Point mutations in a minibinder against amicyanin

The target is amicyanin from Hyphomicrobiales: MRIACEGRLGLVGLGLLLSVLPTEAATIEVTIEKLEFKPAVINATAGDTIRWVNKDIMAHTATADGRFDVVIQPHQSASTAVSKAGAVDYYCRFHPNMRGRLEVAE

The starting binder has 79 residues: QTKQEMLAEAARELRRKHPSGEARKSIEEMLKLIQQIIEKMPGLSKDELEQLLKAMALYAGDPEEMRMNKELFKAVLAQ

This is the structural model for those sequences.
Amino acid sequence: MRIACEGRLGLVGLGLLLSVLPTEAATIEVTIEKLEFKPAVINATAGDTIRWVNKDIMAHTATADGRFDVVIQPHQSASTAVSKAGAVDYYCRFHPNMRGRLEVAE
Amino acid sequence: QTKQEMLAEAARELRRKHPSGEARKSIEEMLKLIQQIIEKMPGLSKDELEQLLKAMALYAGDPEEMRMNKELFKAVLAQ
């Protein structure tokens, strides 16, 4: 689930001043359970954080070659900052059939 | 279903699918590790046992992935 707090555009007459609505960074939670990423497809925006929550008794990783590699210990959490737009596949190095896709919007 | 019954059922299926060879030898080693985990960790839940059984079953046909699972199971046992 993605939760974001938005600042409000102040209402000023047209043609005077428009404020860009600030979009706060979100934390996207991905659960690792029974050797699966849930959800496996992550839709993020640059600046977001992914929080990996490992509910398994075994360690796992969330790894995208050249982008990130995070070890998540049994029953613990770890985080990955999302900064680069684009799409990339990710996986667990210990269980290569444990895979997902990260899609990052600007 | 008891944890021992869960292990016996998984063992029966994997032995049937892998009757001989390197895969079978690796499965027997993993089954022994899971038995040790059950015996040494009275707090192991049935859901956690299912996780171990699934990891063994998913990679039973790939020796390199099963080798990694052996190391992870040994780490579980050492907790």

All structures here are modeled, and every effect on binding is a prediction drawn from them rather than a measurement.

The first mutant, L44Q, changes a binder loop leucine that grazes target I57. The prediction places it below the starting design, which remains the running best. Glutamine keeps the same marginal contact, so the interface does not explain the loss.

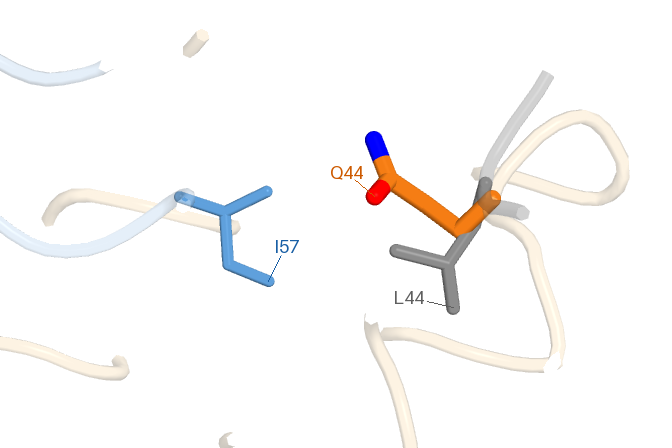
L44Q beside target I57, with the old side chain in gray, the new one in orange and the target in blue. These views use one predicted model apiece and draw its polar contacts as dashes; some don't hold up in repeat predictions, and the text doesn't count them.

L72M replaces a helix 4 leucine that packs against target F94. It is likely a setback. Methionine reaches target M58 as well as F94, and binder Y59 gains a hydrogen bond to the backbone of target H95. The cost of ordering a more flexible side chain may outweigh these additions.

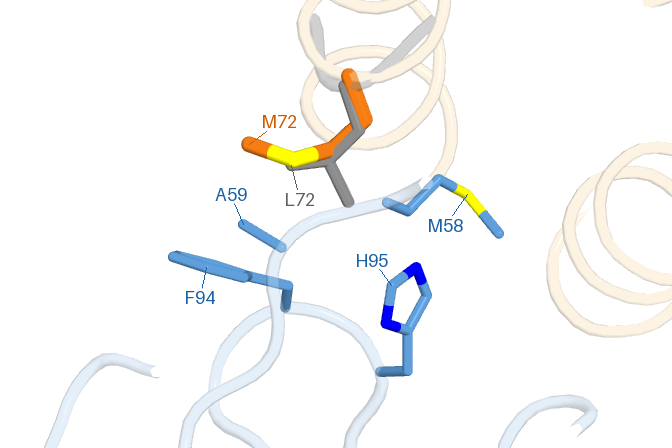
L72M with target M58, A59, F94 and H95.

A55W alters a helix 3 alanine that rests on target L35 and M58. Computationally, the mutant binds far less favorably than the running best. No reliable bound arrangement emerges, probably because the indole ring cannot fit where a methyl group sat.

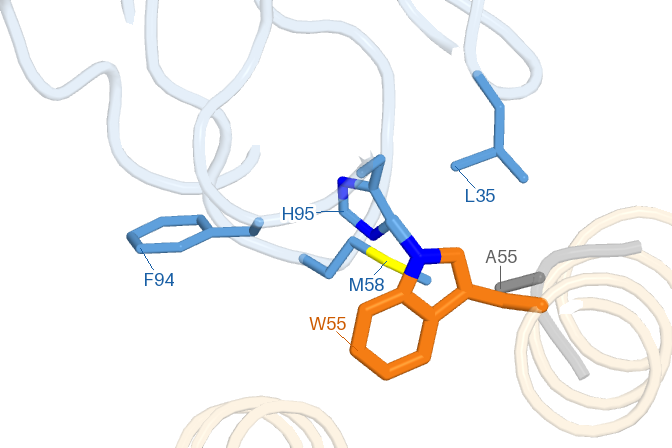
A55W with target L35, M58, F94 and H95.

Q79I changes the binder's last residue, which lightly brushes target I57 and P74. Its predicted effect is to weaken binding greatly. Isoleucine makes no consistent contact with the target, but losing so faint an interaction does not account for so large a drop.

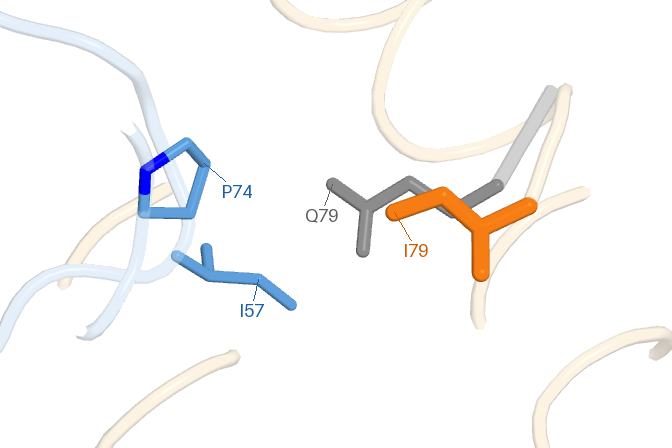
Q79I with target I57 and P74.

V76R replaces a helix 4 valine lying against target I57. In the model, it looks like a worse binder than the running best. Arginine still meets I57, but binder L52 loses its packing with target M58. A long, charged side chain may disturb this nonpolar patch.

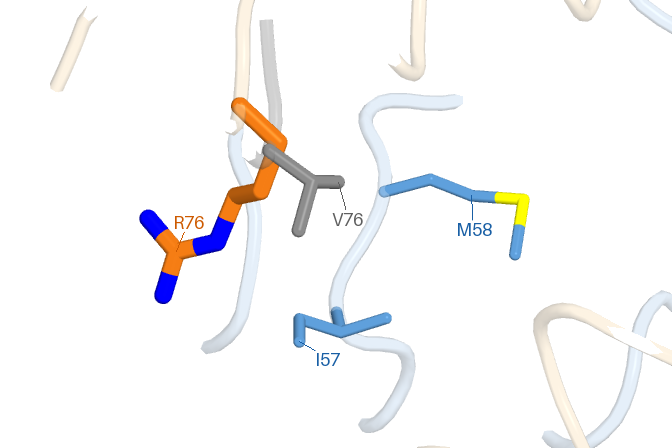
V76R with target I57 and M58.

E48L removes a helix 3 glutamate that packs against target I57 and hydrogen bonds to target H75. The prediction ranks it far below the running best. The mutant cannot be placed on the target with confidence. Leucine's side chain cannot hydrogen bond, which suggests that the polar link to H75 matters.

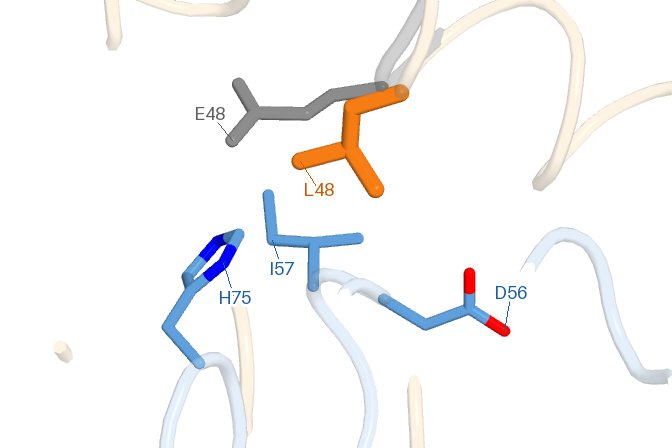
E48L laid onto the earlier design's pose, with target D56, I57 and H75.

N69R changes a helix 4 asparagine that hydrogen bonds to target H95. It is likely a wash and is not kept. Arginine lies against H95 and bonds to the backbone of target F94, apparently trading the original interaction for others of similar worth.

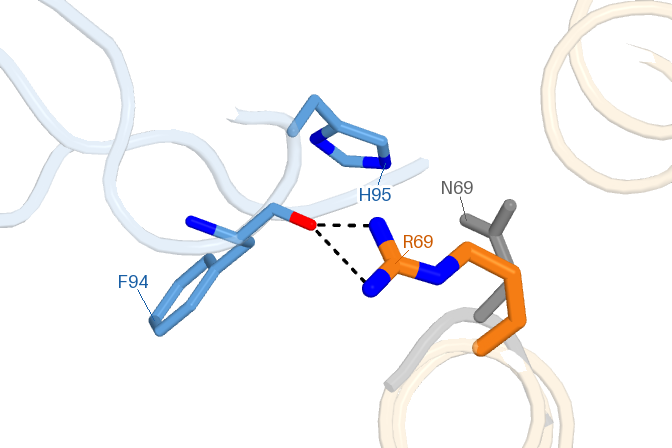
N69R with target F94 and H95.

K54R alters a helix 3 lysine that bonds to the backbone of target K34, packs against target K34 and L35, and forms a salt bridge with target E36. Computed binding is less favorable than for the running best. Arginine preserves these contacts, but binder E50 loses its salt bridge to K34, so the broader guanidinium group may upset the neighboring charge pair.

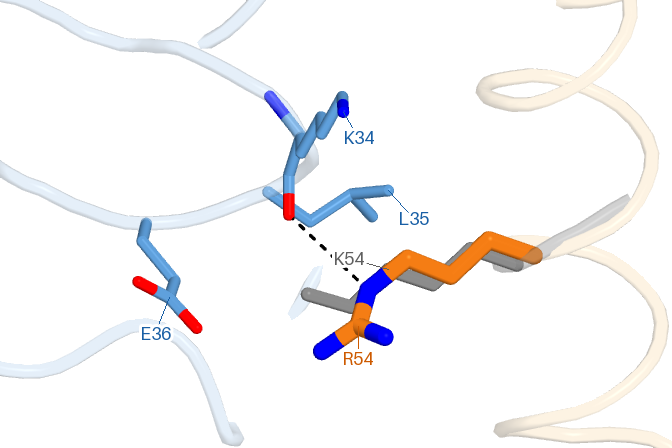
K54R with target K34, L35 and E36.

N69L returns to the asparagine that bonds to target H95. The mutation is expected to weaken binding severely. The model yields no dependable complex. Unlike asparagine and arginine, leucine has no polar side-chain group, which suggests that this position needs to hydrogen bond with the target.

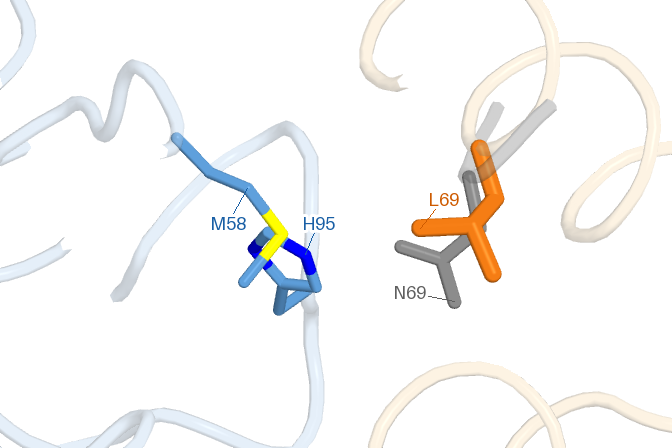
N69L with target M58 and H95.

Q51V replaces a helix 3 glutamine that packs against target K34 and D56 and bonds to the backbone of target I57. In the model, it looks like a better binder, and it becomes the running best. Valine keeps the packing and gives up the hydrogen bond, while target M58 gains contact with binder V76 and loses it with binder L52. A compact nonpolar side chain may seat more easily against these target loops.

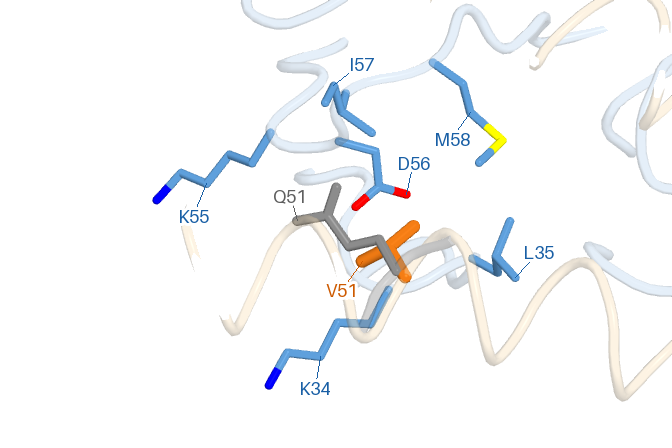
Q51V with target K34, L35, K55, D56, I57 and M58.

M41R, made on the Q51V background, changes a loop methionine at the fringe of target I57. The prediction places it level with the running best, and it is not carried forward. Arginine is just as peripheral, which may explain the tolerance, although binder L52 regains contact with target M58.

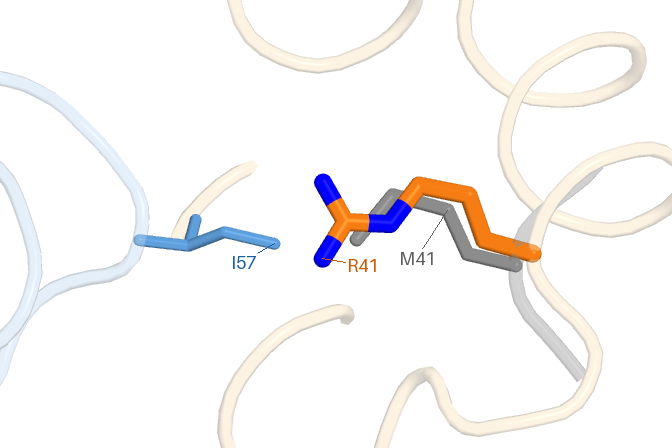
M41R with target I57.

L72F revisits the helix 4 leucine that sits against target F94. It is likely a major setback. No trustworthy binding geometry is found, perhaps because the rigid ring crowds the target surface. Together with L72M, this suggests that leucine's shape matters as well as its hydrophobicity.

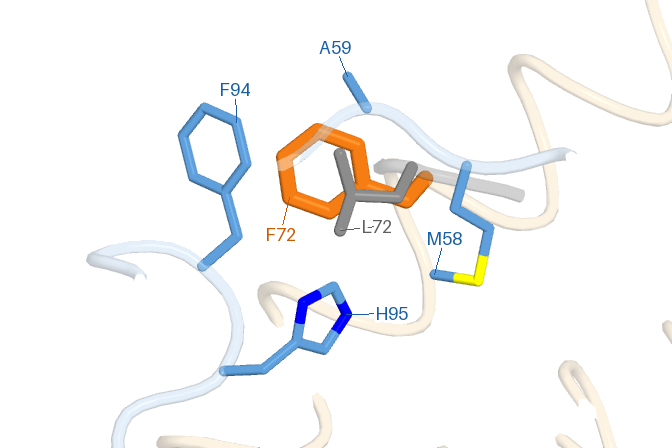
L72F with target M58, A59, F94 and H95.

Q79L changes the terminal glutamine, which now only skims target P74. Computationally, the mutant binds comparably to the running best, and it is not kept. Leucine brushes target I57 instead, and binder L52 packs against target M58. The contacts do not explain why leucine is tolerated when isoleucine, on the earlier background, is not.

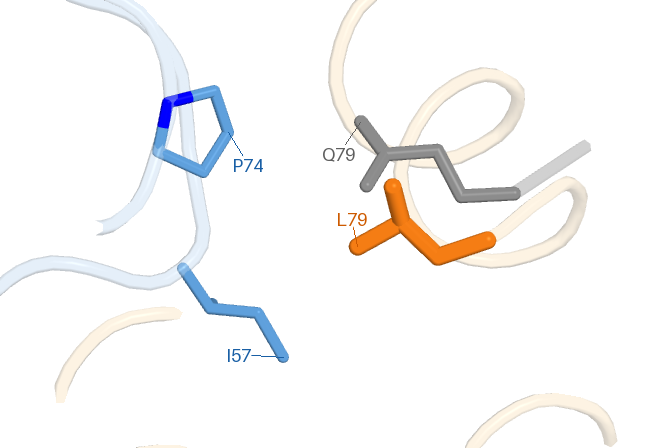
Q79L with target I57 and P74.

N69Q lengthens the helix 4 amide that bonds to target H95. Its predicted effect is to strengthen binding, and Q51V/N69Q becomes the running best. Glutamine bonds both to H95 and to the backbone of target F94, probably because the extra methylene brings both within reach. The model also gains a salt bridge from binder D47 to target K34, along with packing of binder V51 against target L35 and binder L52 against target M58.

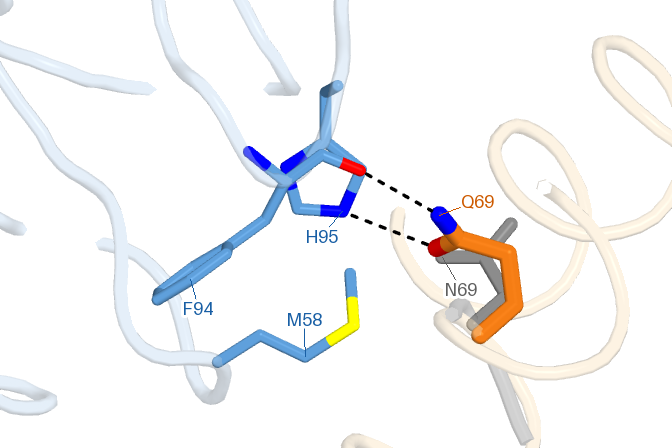
N69Q with target M58, F94 and H95.

D47T, made on Q51V/N69Q, removes the helix 3 aspartate paired with target K34. In the model, it looks like neither a better nor a worse binder, and aspartate stays. Threonine hardly reaches K34. The salt bridge seems dispensable, possibly because binder E50 pairs with the same lysine.

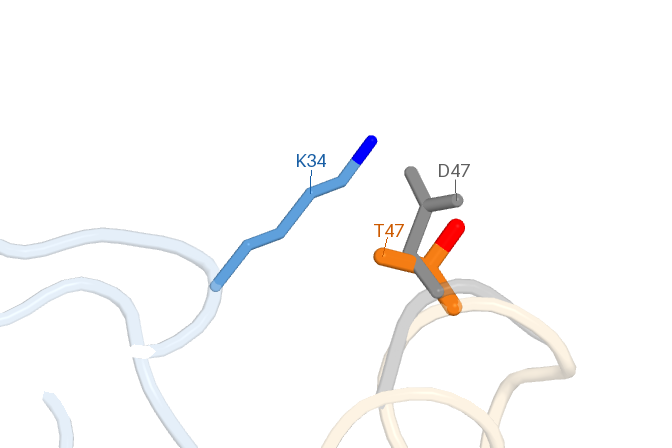
D47T with target K34.

M68F replaces a helix 4 methionine that leans on target F94. The prediction puts it below the running best. Phenylalanine meets the same residue, so the contacts give no clear reason, though methionine may mold better to the target's ring.

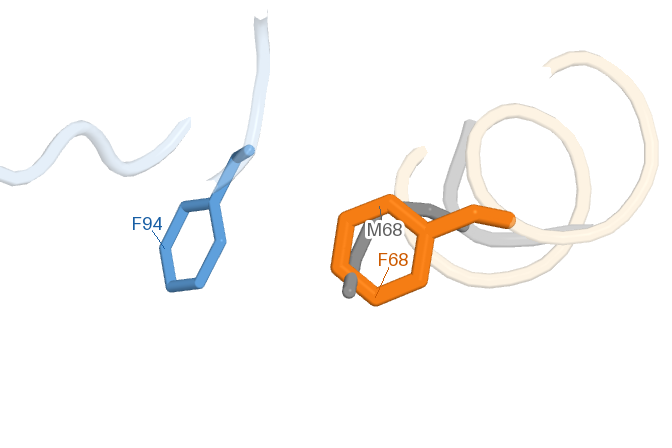
M68F with target F94.

V51R changes the helix 3 valine nestled against target K34, L35 and D56. It is likely a large setback. The model settles on no convincing complex. Arginine is probably too long for the site, and its positive charge may be repelled by K34.

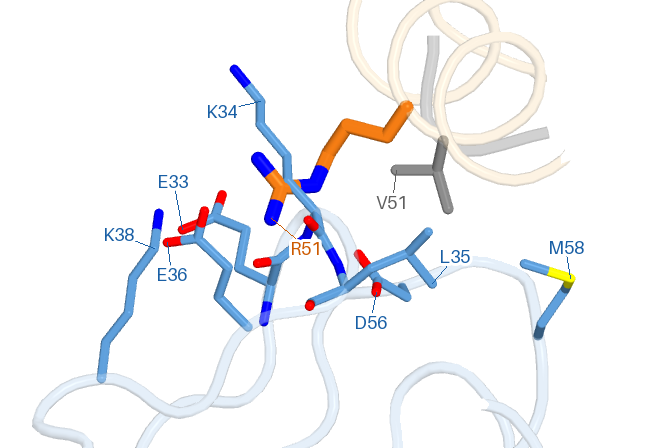
V51R laid onto the earlier design's pose, with target E33, K34, L35, E36, K38, D56 and M58.

The best design overall is Q51V/N69Q, which has a confidently modeled interface and is predicted to bind far better than the start: QTKQEMLAEAARELRRKHPSGEARKSIEEMLKLIQQIIEKMPGLSKDELEVLLKAMALYAGDPEEMRMQKELFKAVLAQ

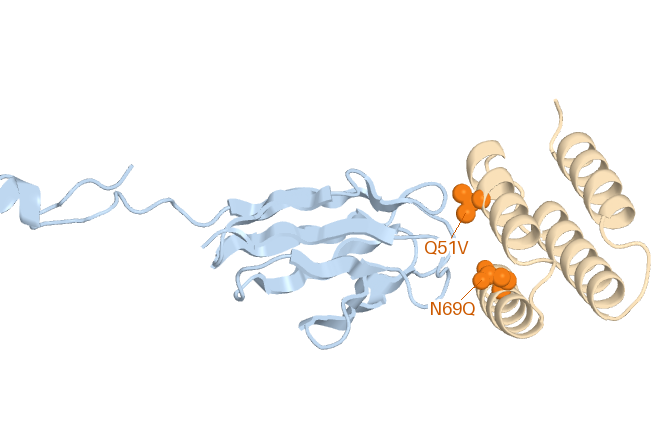
The final complex, with the target in pale blue, the binder in pale orange and the side chains changed by Q51V/N69Q as orange spheres.

The predictions favor a binder whose helices 3 and 4 cover the target's nonpolar loop residues with closely fitting side chains. Binder L52, F73 and V76 cover the patch formed by target I57 and M58. Binder M68 and L72 meet target F94, and binder Y59 and E65 lie along the target stretch from H95 to N97. Of these positions, only 68, 72 and 76 are varied here, and they do best as methionine, leucine and valine, respectively. Compact nonpolar residues are preferred in the middle of helix 3, with valine at 51 and alanine at 55.

Around this packing, the predictions favor polar groups with suitable reach. These are glutamine at 69 for target H95 and the F94 backbone, glutamate at 48 for target H75, and lysine at 54 for target E36 and the K34 backbone. Binder E50 supplies a countercharge to target K34, while the charge at 47 appears optional. The models disfavor aromatic rings at binder positions 55, 68 and 72, arginine at 51, 54 and 76, and leucine in place of the hydrogen-bonding residues at 48 and 69. They also penalize L44Q and Q79I, so a position with little target contact is not necessarily free to change.